The binder covers a patch on an ArsR family transcriptional regulator from the Terrabacteria group, formed mainly by two helical stretches and the loop between them. It is a nanobody, with binding loops CDR1, CDR2 and CDR3, numbered sequentially along its chain. All structures and binding outcomes here are computed, and none is measured.

Target: MDTTTFSALAEPNRLQIVELLMGGPLSVGDIAEQLSLKQPQASKHLRVLLEAGLVEVQAEANRRHYGLRMEPLREMDEWLDSYRRIWNERYDNLDRYLAFLQSDPKDNH

Starting nanobody: QLQLVESGGGLVQAGGSMRLSCAASRNADFIWMGWHRQAPGKQRELVAKILLETPSYADSVKGRFTISRDNTKNTVYLQMNSLKVEDTAVYYCAARGYFRRSLYWGQGTQVTVSS

The two are predicted to dock like this:
């Protein structure tokens, strides 16, 4: 698990930029408008996200657009999913144990 | 064709309250819904937004305005309390769907706060 992704997202404006980009690529002007940031602030945050590999630049006519890269988010999802699998195994074991404690011996399968 | 339909504007005395509503003309998934306002002689400014599930506010309205969404009606509301003369503006509903860059805009509703 790469902590660079968490560090980049640990700032409220950068988290909002990532959330905004889940709806598709935007220019720095679009991001600044929709988050009520000044353009230099939005550009600085986008540079951090770009360096962390969370966004990529997409060329368009006369403007740069920033799109979300899903690979770091997939890695985060897989990391969280590994914890969920552990918890599900614990619940399954508990359920089997509770069912065993409650079972009538003649209903045993 | 998607339309944003605003209601609730009008005249109110300072210190009073008003609730604006904005309904989408059909069911759509919006990543961003919000309210802008434009006072005479000023630039249009963002007042409040909901991005995904999280509301946020301009400093000038924090503690006085509340934005909310009714998912069953695809409607966004702006509850405006403790209104000031400085809140006088045309209020515009806006929303952004997935896979679109541009905001959809309502026609605007006048809010006038009298002293």
């Amino acid at each position: 698990m790469d902590t660079t992704t968490f560090s980049a997202l640990a700032e409220p404006n950068r988290l909002q930029i990532v959330e905004l980009l889940m709806g598709g690529p935007l220019s720095v002007g679009d991001i600044a408008e929709q988050l009520s940031l000044k353009q230099p602030q939005a550009s600085k945050h986008l540079r951090v996200l770009l360096e962390a590999g969370l966004v990529e630049v997409q060329a368009e006519a006369n403007r740069r657009h920033y799109g979300l890269r899903m690979e770091p988010l997939r890695e985060m999802d897989e990391w969280l999913d590994s914890y969920r699998r552990i918890w599900n195994e614990r619940y399954d074991n508990l359920d089997r144990y509770l069912a065993f404690l409650q079972s009538d011996p003649k209903d045993n399968h | 064709q998607l339309q944003l339909v605003e209601s609730g504007g009008g005249l109110v005395q300072a210190g009073g309250s008003m609730r604006l509503s904005c309904a989408a003309s059909r069911n759509a998934d919006f990543i961003w819904m919000g309210w802008h306002r434009q006072a005479p002689g000023k630039q249009r400014e963002l007042v409040a937004k909901i991005l995904l599930e999280t509301p946020s506010y301009a400093d000038s309205v924090k503690g006085r305005f509340t934005i909310s969404r009714d998912n069953t009606k695809n409607t966004v509301y702006l509850q405006m309390n403790s209104l000031k003369v400085e809140d006088t503006a045309v209020y515009y509903c806006a929303a952004r769907g997935y896979f679109r860059r541009s905001l959809y805009w309502g026609q605007g509703t006048q809010v006038t706060v009298s002293s």

Each mutant is made from the best design so far and compared with it. Replacements are always in the nanobody.

## Mutant 1: R101S

Problem: R101 in CDR3 forms a salt bridge with target E60, lies against L26 and H65, and hydrogen-bonds to H65 and, through its backbone, Q34. Is R101S predicted to be better, worse or tied?

Solution: Tied, so arginine stays. Serine bonds to the backbone of target P25, while binder R100 gains a backbone bond to target G23 and binder W32 meets target L20. These gains may offset the losses.

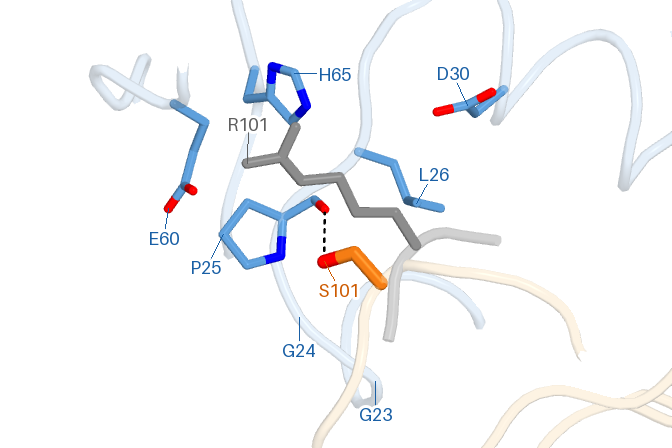
R101S near target P25, L26, E60 and H65, with the old side chain gray, the new one orange and target residues blue. These views use one predicted model apiece and draw its polar contacts as dashes; a bond that most other predictions lack is treated as absent in the text.

## Mutant 2: I31P

Problem: I31 in CDR1 rests against target L20 and M22. What verdict describes the predicted binding consequence of I31P?

Solution: Decline. The mutant cannot be placed reliably on the target, and isoleucine stays. Proline may distort the loop and cover this nonpolar spot less well.

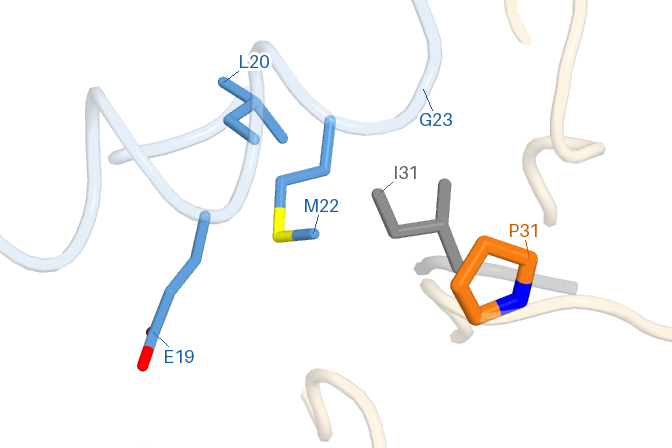
I31P laid onto the earlier design's pose, near target L20 and M22.

## Mutant 3: R101Q

Problem: Binder R101 still contacts target L26, Q34, E60 and H65. What happens to predicted binding with the neutral replacement R101Q?

Solution: It is roughly unchanged, and arginine remains. Glutamine leans on target P25, and binder W32 and R100 gain the same contacts as with serine. The salt bridge appears dispensable.

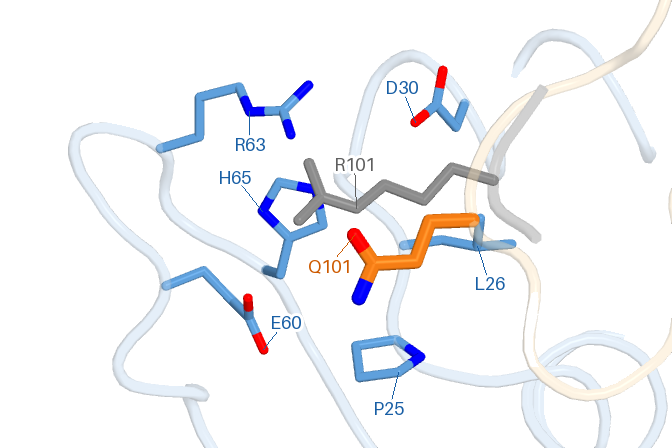
R101Q near target P25, L26, E60 and H65.

## Mutant 4: G97E

Problem: G97 in CDR3 only grazes target G23. Would you expect G97E to loosen the binder's hold?

Solution: No, the predicted hold tightens greatly, and G97E is carried forward. Glutamate makes no consistent target contact, so contacts do not explain the gain. Replacing a flexible glycine might steady the loop.

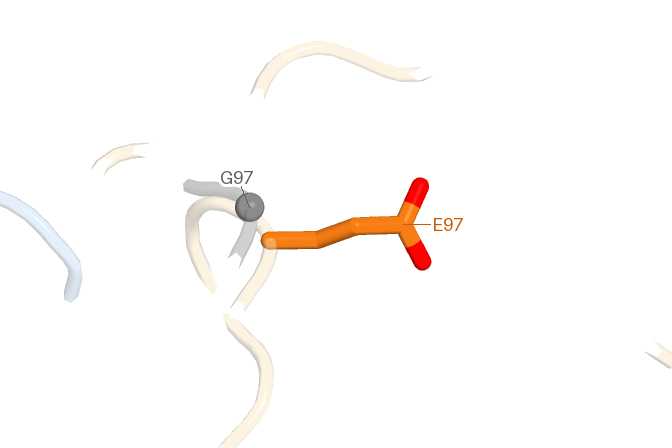
G97E, with no target residue close enough to be drawn.

## Mutant 5: F99T

Problem: F99 in CDR3 shares a backbone-to-backbone hydrogen bond with target G23. Does F99T rank as better, worse or tied?

Solution: Far worse in the prediction, so phenylalanine stays. Threonine loses the bond and has no lasting target contact. Its side chain branches close to the backbone and may favor an unsuitable loop shape.

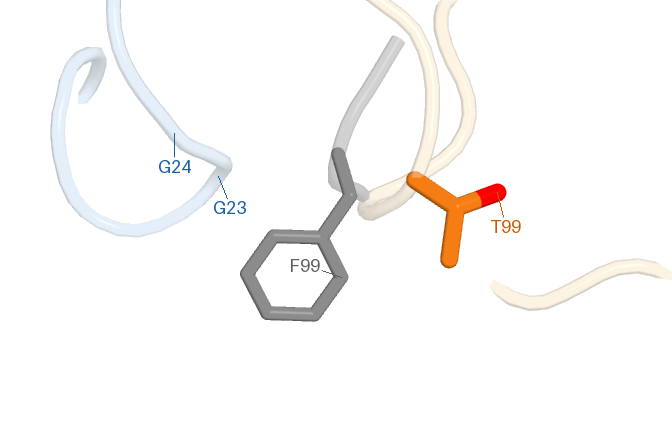
F99T beside target G23 and G24.

## Mutant 6: W32Q

Problem: W32 in CDR1 lies against target Q34 and hydrogen-bonds to its backbone. What is the computed effect of W32Q on binding?

Solution: Decline, and a large one, so tryptophan stays. Glutamine only brushes target L20 and Q34, while framework L46 trades packing against target S36 for a backbone hydrogen bond. Glutamine can donate hydrogen bonds but probably cannot replace the broad, rigid ring.

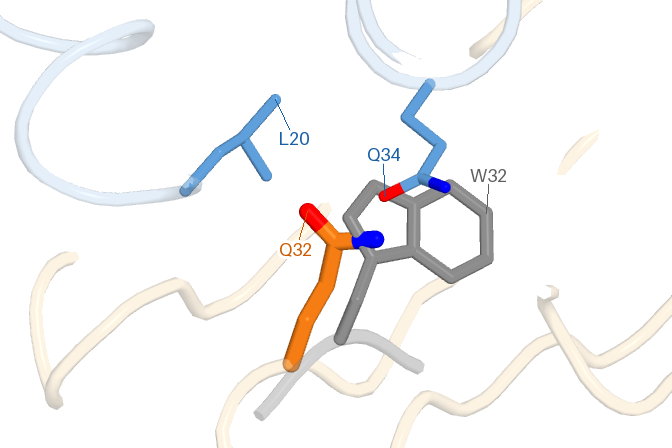
W32Q near target L20 and Q34.

## Mutant 7: R101S

Problem: With G97E in place, binder R101 pairs with target E60 and both touches and hydrogen-bonds to H65. What does R101S do to predicted binding here?

Solution: It improves, and R101S is kept. Serine's backbone bonds to target Q34. The same replacement ties in mutant 1, which suggests that binder E97 changes how the loop accommodates a small residue.

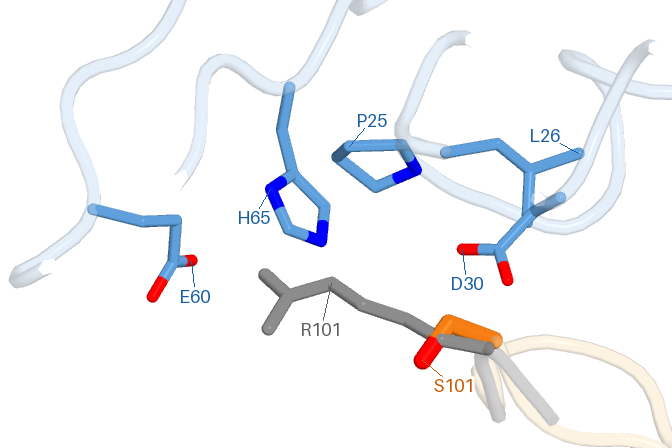
R101S near target P25, L26, D30, E60 and H65.

## Mutant 8: I31V

Problem: Binder I31 contacts target L20 and M22. Would you expect I31V, one carbon smaller, to loosen the hold?

Solution: No, the modelled hold is about the same, and isoleucine remains. Valine touches target G23 instead, while binder Y98 picks up target M22, perhaps compensating.

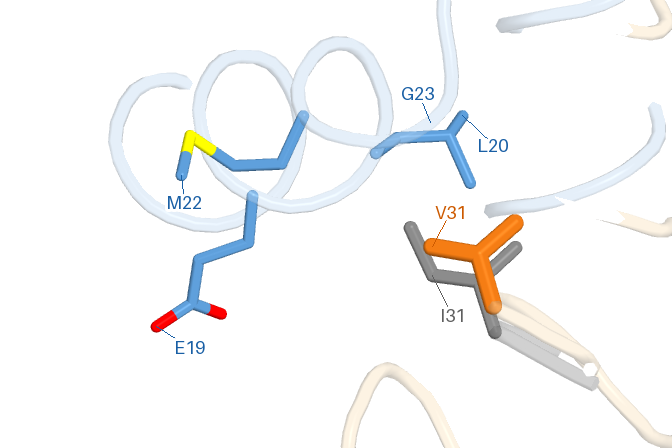
I31V near target L20, M22 and G23.

## Mutant 9: L103D

Problem: L103 in CDR3 sits against target E33 and Q34. Is the prediction for L103D better, worse or a tie?

Solution: Far worse, so leucine stays. No dependable binding arrangement emerges. Aspartate removes nonpolar surface and would put a negative charge near target E33, where repulsion is likely.

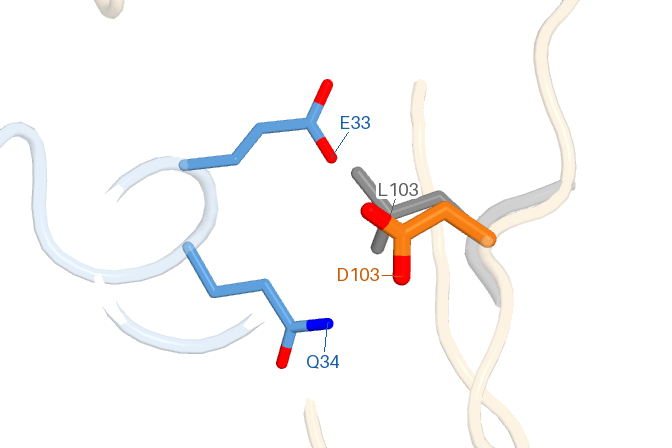
L103D laid onto the earlier design's pose, beside target E33 and Q34.

## Mutant 10: L52K and R96T

Problem: L52 in CDR2 touches target E19. R96 in CDR3 hydrogen-bonds to target Q34 and the backbones of L20, G23 and G24, and rests on G23 and L26. What word sums up the predicted effect of L52K with R96T?

Solution: Decline, a steep one, and neither is kept. The mutant's placement is uncertain. Losing arginine's hydrogen bonds is a plausible cause, but this pair cannot separate the two replacements.

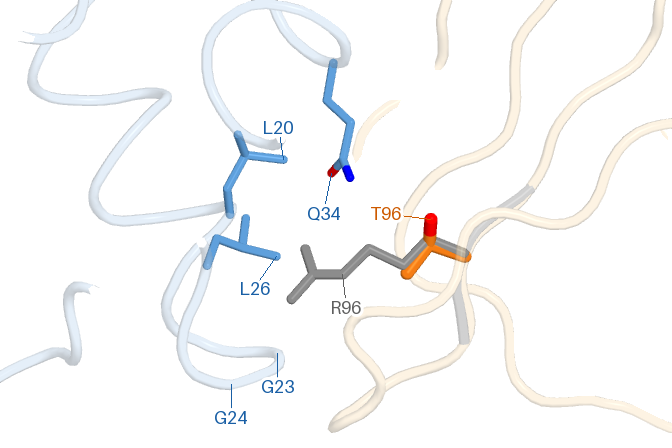
R96T laid onto the earlier design's pose, near target L20, G23, G24, L26 and Q34.

## Mutant 11: L51Y

Problem: L51 in CDR2 nestles against target Q16, E19 and L20. How does predicted binding respond to L51Y?

Solution: It gets much weaker, and leucine stays. No trustworthy pose is found. Tyrosine is probably too bulky for this spot on the helix.

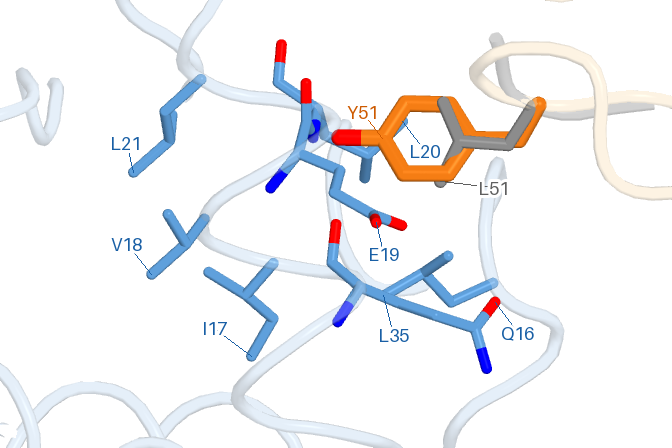
L51Y laid onto the earlier design's pose, near target Q16, E19, L20 and L35.

## Mutant 12: L52G

Problem: Binder L52 lies against target E19. Would you expect L52G to loosen the hold?

Solution: Yes, the predicted hold loosens sharply, so leucine stays. The new contacts are uncertain. Glycine offers no side chain to cover the glutamate's carbon stem, and it may also make CDR2 too flexible.

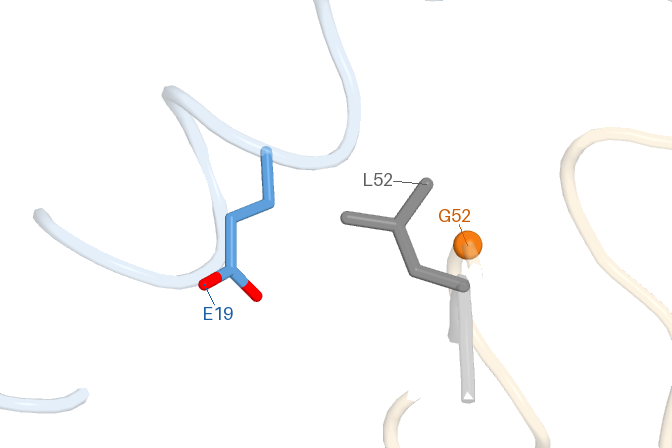
L52G beside target E19.

## Mutant 13: Y98W

Problem: Y98 in CDR3 rests on target G23. Which tag fits the prediction for Y98W: better, worse or tie?

Solution: Tie, and tyrosine remains. Tryptophan reaches target M22 as well as G23. Either aromatic ring seems adequate, and the added contact brings no clear benefit.

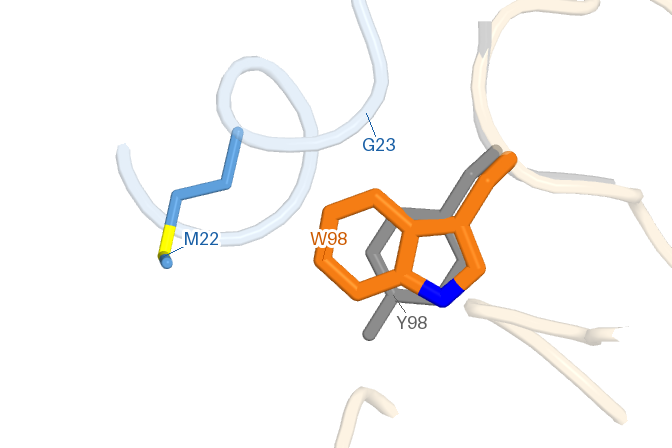
Y98W beside target M22 and G23.

## Mutant 14: F99Y and S101Y

Problem: Binder F99 and S101 bond through their backbones to target G23 and Q34, respectively. What is the predicted consequence of F99Y with S101Y?

Solution: Decline, so both are dropped. Binder Y99 keeps its bond, but Y101 exchanges target Q34 for contact with P25, and binder R96 loses its bond to target G24. Added bulk may shift the loop, though neither replacement is tested alone.

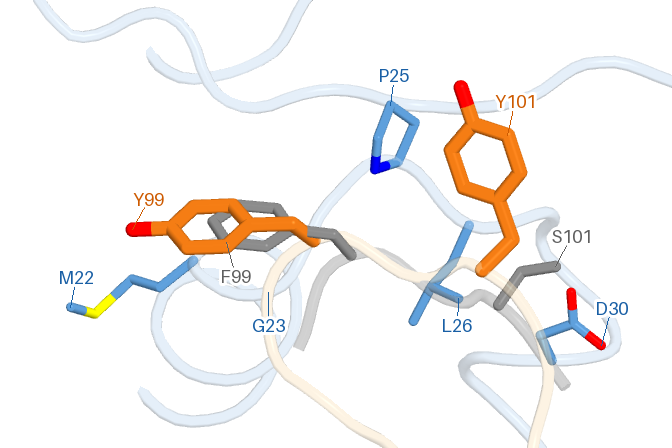
F99Y and S101Y near target M22, G23, P25 and L26.

## Mutant 15: R96H

Problem: Binder R96 bonds to target Q34 and the backbones of L20, G23 and G24, and lies across G23 and L26. What happens to modelled binding with R96H?

Solution: It weakens greatly, and arginine stays. The mutant has no convincing pose. Histidine is shorter and mostly neutral, so it probably cannot reach and bridge the same backbone oxygens.

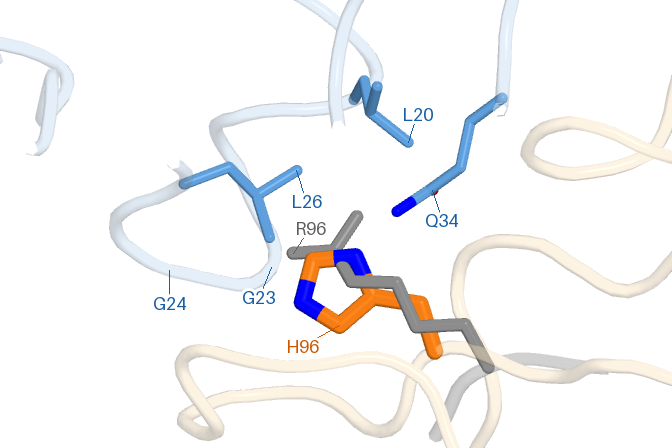
R96H laid onto the earlier design's pose, near target L20, G23, G24, L26 and Q34.

## Mutant 16: F99G and S101P

Problem: The backbones of binder F99 and S101 bond to target G23 and Q34, respectively. Would you expect F99G with S101P to loosen the hold?

Solution: No, the predicted hold tightens, and both are carried forward. Both bonds persist, and binder Y98 gains contact with target M22. Glycine may ease a turn while proline stiffens the loop, but the credit belongs to the pair.

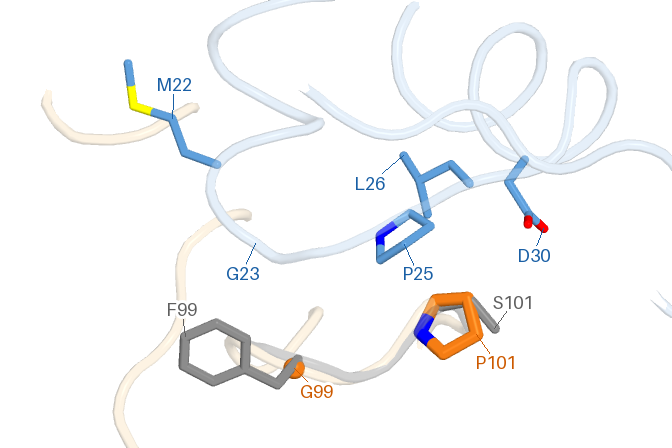
F99G and S101P near target M22, G23, P25 and L26.

## Mutant 17: L51Y

Problem: With CDR3 altered, binder L51 still contacts target Q16, E19 and L20. Is L51Y predicted to be better, worse or tied in this setting?

Solution: Far worse again, and leucine stays. Placement is once more unreliable, consistent with local crowding that the CDR3 replacements do not relieve.

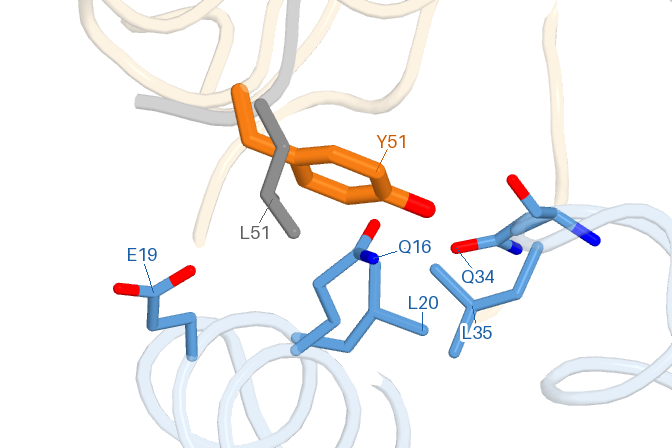
L51Y laid onto the earlier design's pose, near target Q16, E19, L20 and Q34.

## Mutant 18: P101L

Problem: Binder P101 bonds through its backbone to target Q34. What word describes the computed binding effect of P101L?

Solution: Decline, by a wide margin, so proline stays. Leucine touches target P25 and H65 but loses the Q34 bond. Binder W32 gains target L20, while binder L103 loses target E33. A larger, less constrained residue may pull the loop out of position.

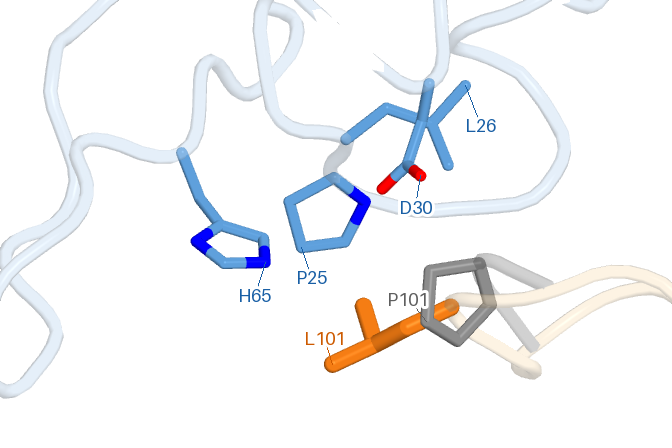
P101L near target P25, L26, D30 and H65.

## What the target wants

The overall best is mutant 16, carrying G97E, F99G and R101P relative to the start. It is predicted to bind far better than the starting nanobody, with moderate confidence in the modelled interface.

Final nanobody: QLQLVESGGGLVQAGGSMRLSCAASRNADFIWMGWHRQAPGKQRELVAKILLETPSYADSVKGRFTISRDNTKNTVYLQMNSLKVEDTAVYYCAAREYGRPSLYWGQGTQVTVSS

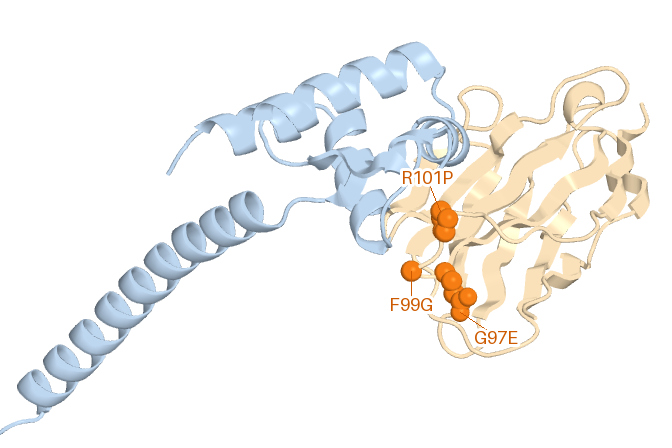
The final complex, with the target pale blue, the binder pale orange and side chains that differ from the start as orange spheres.

The predictions favor a binder that hydrogen-bonds to the target's exposed backbone and covers the neighboring helices with nonpolar side chains. Arginine at binder position 96 engages target L20, G23 and G24, and tryptophan at 32 holds target Q34. Leucines suit binder positions 51 and 52, around target E19, and 103, against target E33 and Q34. Binder position 31 accepts isoleucine or valine, and 98 tyrosine or tryptophan. Binder L46 and K49 also make contacts but are untested.

Elsewhere in CDR3, loop shape appears to matter more than side-chain contact. The predictions favor glutamate at 97 and glycine at 99 paired with proline at 101, preserving backbone bonds to target G23 and Q34. They disfavor proline at 31, glutamine at 32, tyrosine at 51, glycine at 52, histidine at 96, threonine at 99, leucine at 101 and aspartate at 103.